The target is a peptidase C39 domain-containing protein from Pseudomonadaceae: MITQKTKTDCGIASFANALSLTYEQAAACFCQQAPQTGTTAADTCNALLNIGLTPVYATFQAFYDHLGTPGNPASPEVVRNHPAILTVLSSNRRTLHAVYWNGQEAYDPDPHACNPRKLADLTILEAVFAHKPGLCANGFSGSEGGI

The starting design is a 94-residue minibinder: SDEEREALREVLRKLAEAQGLEFEGPPPSASPRELARAFARQFLERGVDPAEARVPYTDEEMEAFLDANDSLRAAGDNSEEARIFRRVILTIQQ

Here is the predicted structure of the unmutated complex.
Amino acid sequence: MITQKTKTDCGIASFANALSLTYEQAAACFCQQAPQTGTTAADTCNALLNIGLTPVYATFQAFYDHLGTPGNPASPEVVRNHPAILTVLSSNRRTLHAVYWNGQEAYDPDPHACNPRKLADLTILEAVFAHKPGLCANGFSGSEGGI
Amino acid sequence: SDEEREALREVLRKLAEAQGLEFEGPPPSASPRELARAFARQFLERGVDPAEARVPYTDEEMEAFLDANDSLRAAGDNSEEARIFRRVILTIQQ
């Protein structure tokens, strides 16, 4: 499992874990400064597009609770059996954090985290799912043949 | 505290400068909440999103920013100004 190299590269490390990439391969999909400045779910969507996958972005009630605005959330139940990169509330409850969700449990790239983490222990704000182009039913099933 | 206010002012200056804005802070006597709101209002008036600044923070800067956001939440502040801070947190995921 790939762990974070910086305080703000959880999105990159989760991207590596979700796609079975090296850290360096995952980081190359993001802005050069991203390990030091952080990433967003939108950055993850663009990174997926740049490697030929189709992202699906969802927000949940906790996202709107975080912003203090009304919204139209998806149910968190949609993540069951559906691999994703999740934005979750950090354990300190002050910051947000990116983790890899394999469809059943989360793998947290924080080197101090106890993995796996269960769905019940997550406060999920956002999810990014990935599918192959076209009639893709397989989200994070792989980037290309020949790996 | 005075230390928290000074650290917050420096974070807000960093965010403003990264977006090409001249930082015009409220008086030094302003509370951290008043400072945060005044700063955020300047961005709103210009249609600039400080969450797009994408700058690195020192640990001290991050702590000051999070303390200001905690104060806004404790006050139940759901103003547009307060939401700017919450959007910045979406970009600095740890």

The site includes charged target residues (K7, D43, R94), a largely nonpolar patch (F63, H66, L67) and a strand bearing L96 and H97. The binder meets it with helices 3 and 4 and nearby loops. Below, residues belong to the binder unless marked as the target's. All structures and changes in binding are computed, not measured.

## Trial 1: L66E and I92Y

L66 in helix 3 rests against target R94 and T95, while I92 in the tail grazes target T8 and T37. With both mutated, predicted affinity decreases sharply. No reliable complex emerges; losing leucine's nonpolar packing or adding a bulky ring could be responsible.

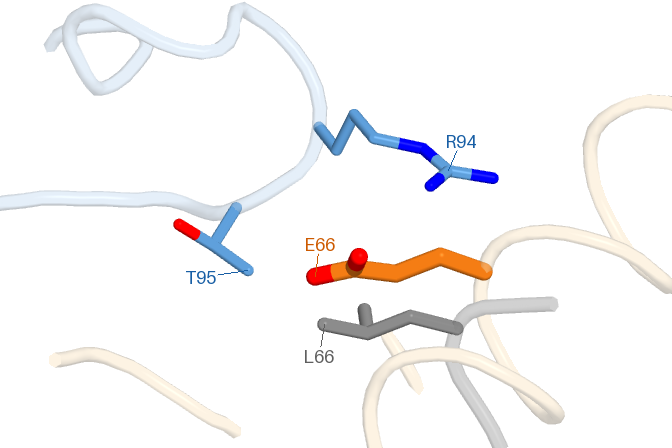
L66E beside target R94 and T95, with the old side chain gray, the new one orange and target residues blue. Here and below, any dashes link polar atoms that lie close in one sampled model; a bond that most other predictions lack is treated as absent in the text.

## Trial 2: L90S and Q93V

L90 in helix 4 lies against target F63, H66 and L96, and Q93 in the tail also meets target L96. Computed binding goes down. V93 reaches target C10, L96 and H97, but S90 makes little contact and I89 loses its packing. Serine is probably too small and polar for this patch.

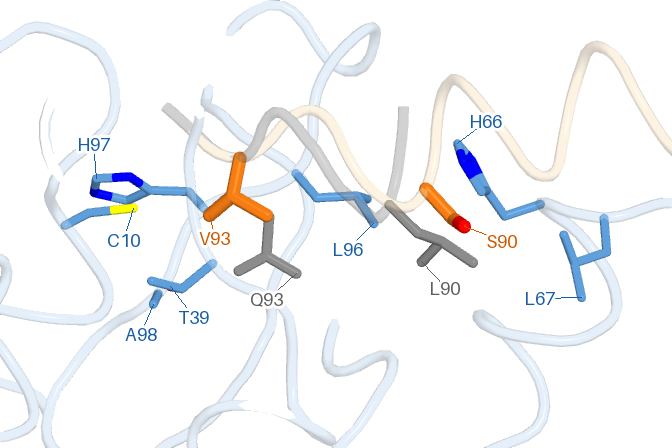
L90S and Q93V among target residues including C10, H66, L96 and H97.

## Trial 3: R46E and L66F

R46 in helix 2 has no lasting contact with the target, whereas L66 covers target R94 and T95. The pair is strongly disfavored by the calculation. The binder cannot be placed with confidence, perhaps because phenylalanine is too bulky, though the charge reversal may contribute.

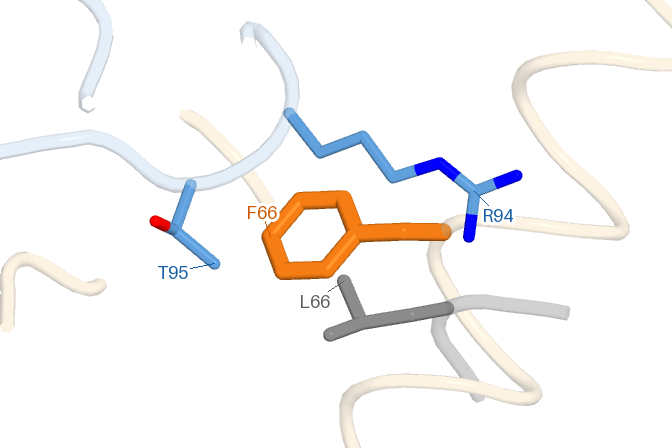
L66F next to target R94 and T95.

## Trial 4: A16Y and V55L

A16 in helix 1 lies outside the interface, and V55, in the loop before helix 3, brushes target T37. The predicted effect is strongly negative. No dependable binding mode is found, which these sparse contacts do not explain.

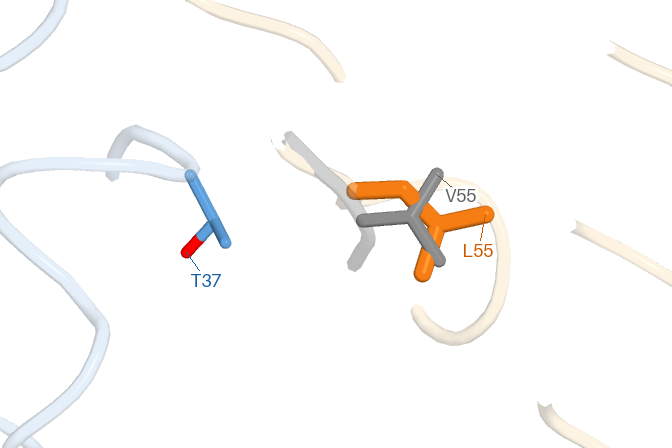
V55L beside target T37.

## Trial 5: V55L and R83M

V55 lightly touches target T37, and R83 in helix 4 leans on target T69. The combination is predicted to be neutral, so the starting design stays. Both new residues keep those contacts, and P56 settles against target Q36 and T37. V55L appears tolerable, which casts suspicion on A16Y in trial 4.

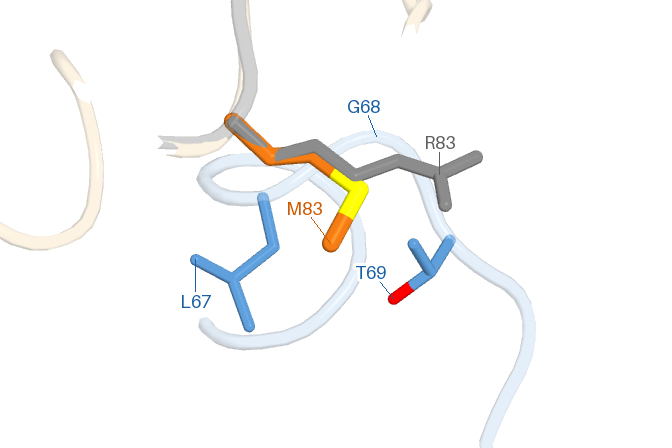
R83M near target L67, G68 and T69.

## Trial 6: D67N and I89L

D67 in helix 3 forms a salt bridge with target R94, and I89 in helix 4 contacts target H66 and L96. Predicted affinity increases, making this the best design so far, and both mutations are carried forward. N67 hydrogen-bonds to target R94, while L89 retains packing only with target H66. The contacts do not explain the gain, although with E63 and D70 already pairing with that arginine, a third acid may be unnecessary.

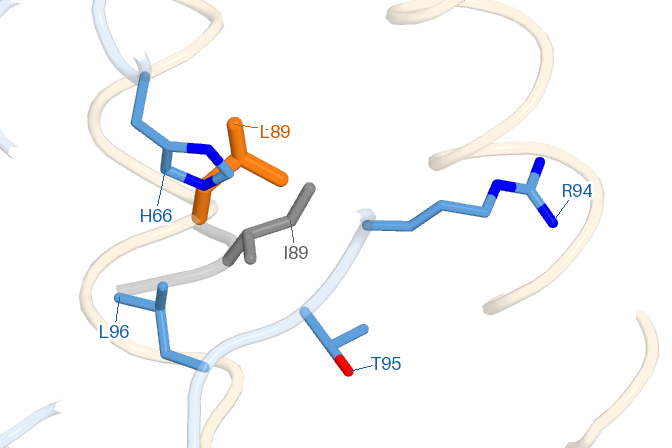
I89L with target H66, R94, T95 and L96.

## Trial 7: R73L and L89R

R73 in helix 3 lies against target H66 and hydrogen-bonds to its side chain and backbone; L89 touches the same histidine. Computed binding goes down steeply. L73 scarcely reaches target H66, though R89 packs and hydrogen-bonds there. An arginine at 89 apparently cannot substitute for one at 73.

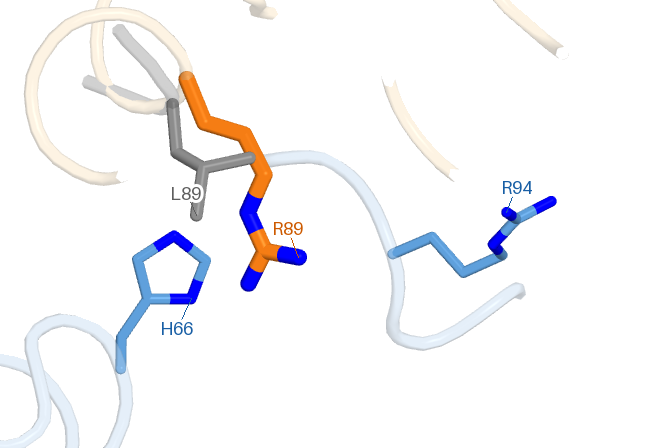
L89R beside target H66 and R94.

## Trial 8: L66I and N78E

L66 sits on target R94 and T95, and N78, in the loop before helix 4, on target G68. The mutations are predicted to be highly deleterious. I66 keeps its partners, but E78 largely leaves target G68, and R73 loses its packing and side-chain hydrogen bond with target H66. Either mutation might shift helix 3.

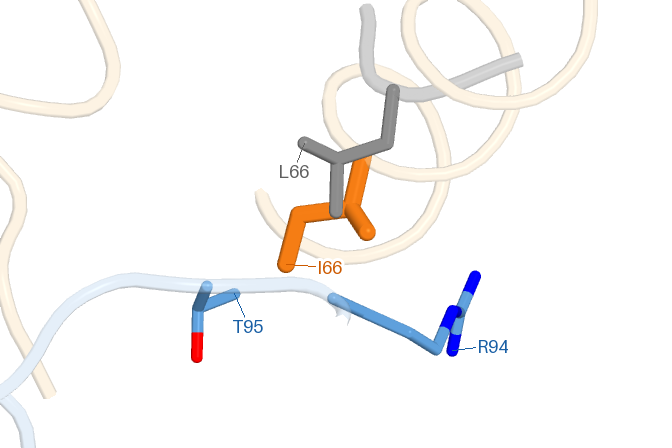
L66I against target R94 and T95.

## Trial 9: L89I and T91S

In helix 4, L89 contacts target H66 and T91 contacts target T40. Predicted affinity decreases greatly. I89 still meets the histidine, but S91 only skims target residues 37 to 40, and R73, N78 and I92 lose packing. Both the missing threonine methyl and the return to isoleucine may loosen the fit.

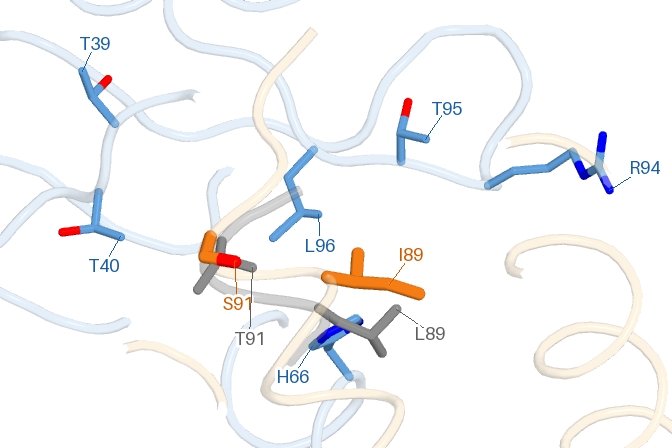
L89I and T91S among target residues including T40, H66 and L96.

## Trial 10: L66F and R73E

L66 rests on target R94 and T95, while R73 holds target H66. The calculation strongly disfavors this variant. It yields no trustworthy complex, plausibly because glutamate cannot donate arginine's hydrogen bonds and phenylalanine fits poorly, as suspected in trial 3.

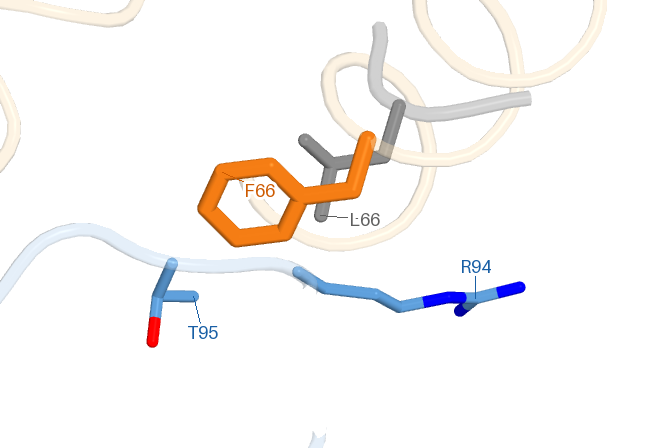
L66F alongside target R94 and T95.

## Trial 11: D59Q and T91Y

D59 in helix 3 makes a salt bridge with target K7, and T91 abuts target T40. The predicted effect is large and negative. Q59 keeps only a hydrogen bond to the lysine, and Y91 still meets target T40. The lost charge pairing is a likely cost, though tyrosine's bulk may also matter.

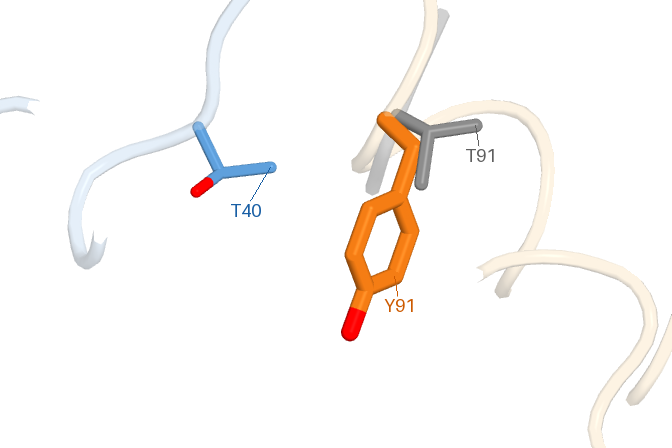
T91Y beside target T40.

## Trial 12: D59Y and R87K

D59 pairs with target K7, whereas R87 in helix 4 only grazes target L67. Computed binding goes down markedly. The binder's placement becomes uncertain. Removing the acid at 59 again seems the likelier cause, but it is not tested alone.

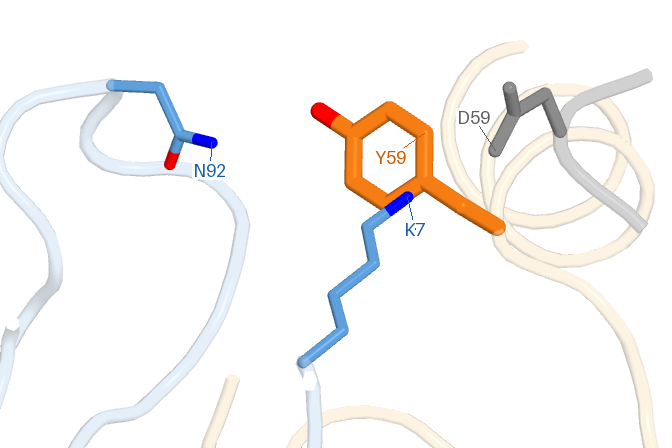
D59Y, laid onto the earlier design's pose, near target K7 and N92.

## Trial 13: P56E and S71A

Loop residue P56 lightly touches target Q36 and T37, and S71 in helix 3 has no stable partner on the target. The pair is predicted to be beneficial, and both mutations join the best design so far. E56 packs against target Q36, while A71 stays out of contact. Glutamate's reach may improve the fit, and alanine may stabilize the helix.

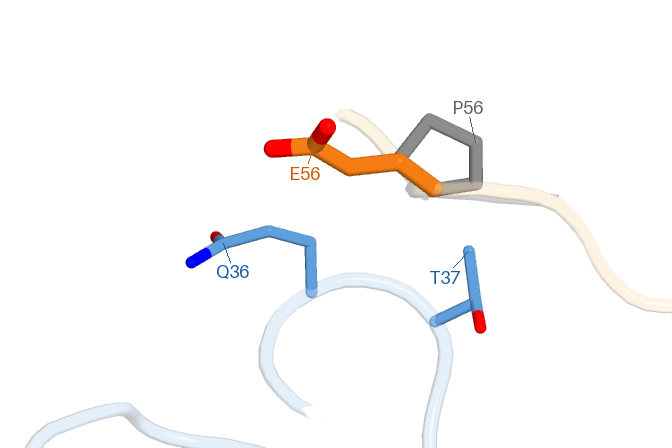
P56E next to target Q36 and T37.

## Trial 14: R54D and Q94Y

Loop residue R54 touches target T37, hydrogen-bonds to target T40 and forms a salt bridge with target D43. The terminal Q94 hydrogen-bonds through its backbone to target L96 and H97. Predicted affinity decreases substantially. Y94 preserves those bonds and adds packing with target K7 and T8, but D54 keeps only target T37, and I92 loses its backbone bond to target L96. Aspartate at 54 probably turns attraction to target D43 into repulsion.

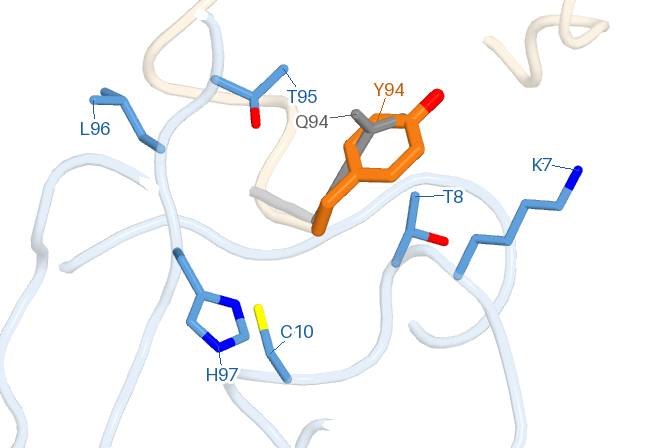
Q94Y among target residues including K7, T8, L96 and H97.

## Trial 15: L66E and R73F

L66 lies over target R94 and T95, and R73 hydrogen-bonds to target H66. Replacing them is predicted to be severely deleterious. No convincing bound arrangement remains. Glutamate may be too polar for position 66, and phenylalanine cannot supply arginine's hydrogen bonds.

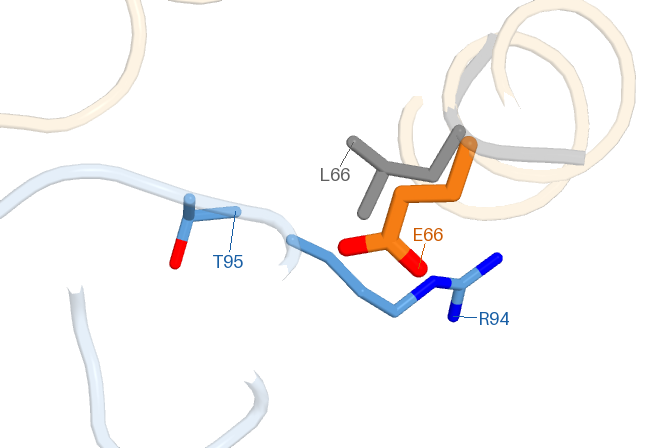
L66E, superimposed on the earlier design's pose, with target R94 and T95.

## Trial 16: T91S and Q93H

T91 sits against target T40, and Q93 against target L96. The predicted effect is negative. H93 keeps that contact, reaches target C10 and hydrogen-bonds to the backbone of target T39, but S91 makes only glancing contacts and I92 leaves target T95. The resemblance to trial 9 suggests that serine is the liability.

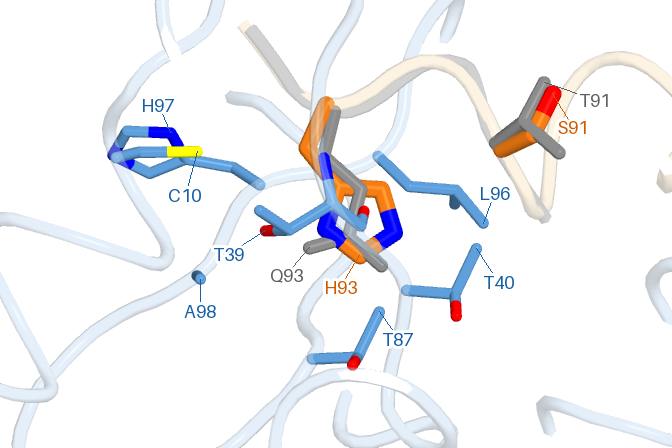
T91S and Q93H among target residues including C10, T39, T40 and L96.

## Trial 17: R73L and I92V

R73 engages target H66, while I92 rests on target T95 and shares a backbone hydrogen bond with target L96. Computed binding goes down sharply. L73 has no persistent target contact, and V92 meets target G68's distant counterpart in the site, target G38, instead of its former partners. Both losses plausibly contribute, despite a new hydrogen bond from Q93 to target T87.

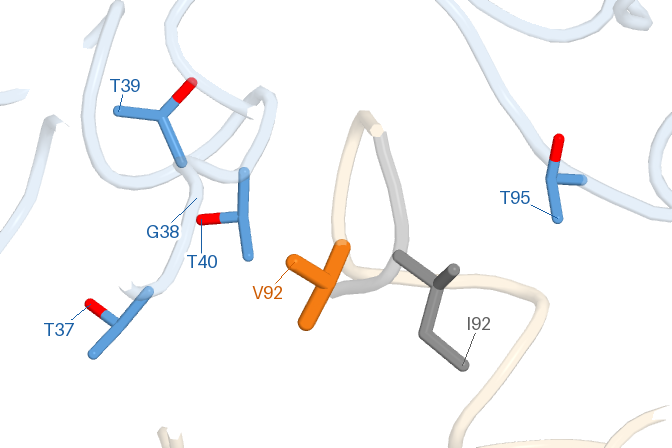
I92V near target T37, G38, T39, T40 and T95.

## The final design and what the target favors

The best design overall comes from trial 13. It carries P56E, D67N, S71A and I89L, and its predicted binding is far better than that of the starting design: SDEEREALREVLRKLAEAQGLEFEGPPPSASPRELARAFARQFLERGVDPAEARVEYTDEEMEAFLNANDALRAAGDNSEEARIFRRVLLTIQQ

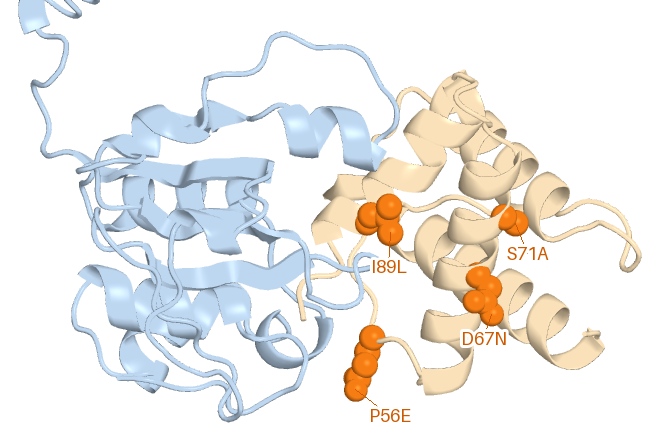
The final complex, with the target pale blue, the binder pale orange and the mutated side chains as orange spheres.

The predictions favor a binder that complements the target's charges: arginine at 54 for target D43, an acid at 59 for target K7, and E63 and D70, joined by neutral N67, around target R94. They also favor arginine at 73 to hydrogen-bond with target H66, leucine at 66 against target R94 and T95, and leucines at 89 and 90 over target F63, H66 and L67. Threonine suits position 91 beside target T40, and the backbones of I92 and Q94 pair with the target strand at L96. E56 and A71 are favored together at the periphery.

The calculations argue against removing the charges at 54, 59 or 73, reshaping L66 or I92, and shrinking L90 or T91 to serine. Added contacts in the tail do not offset the losses that accompany them. Because every trial changes two residues, these preferences for individual positions remain inferences.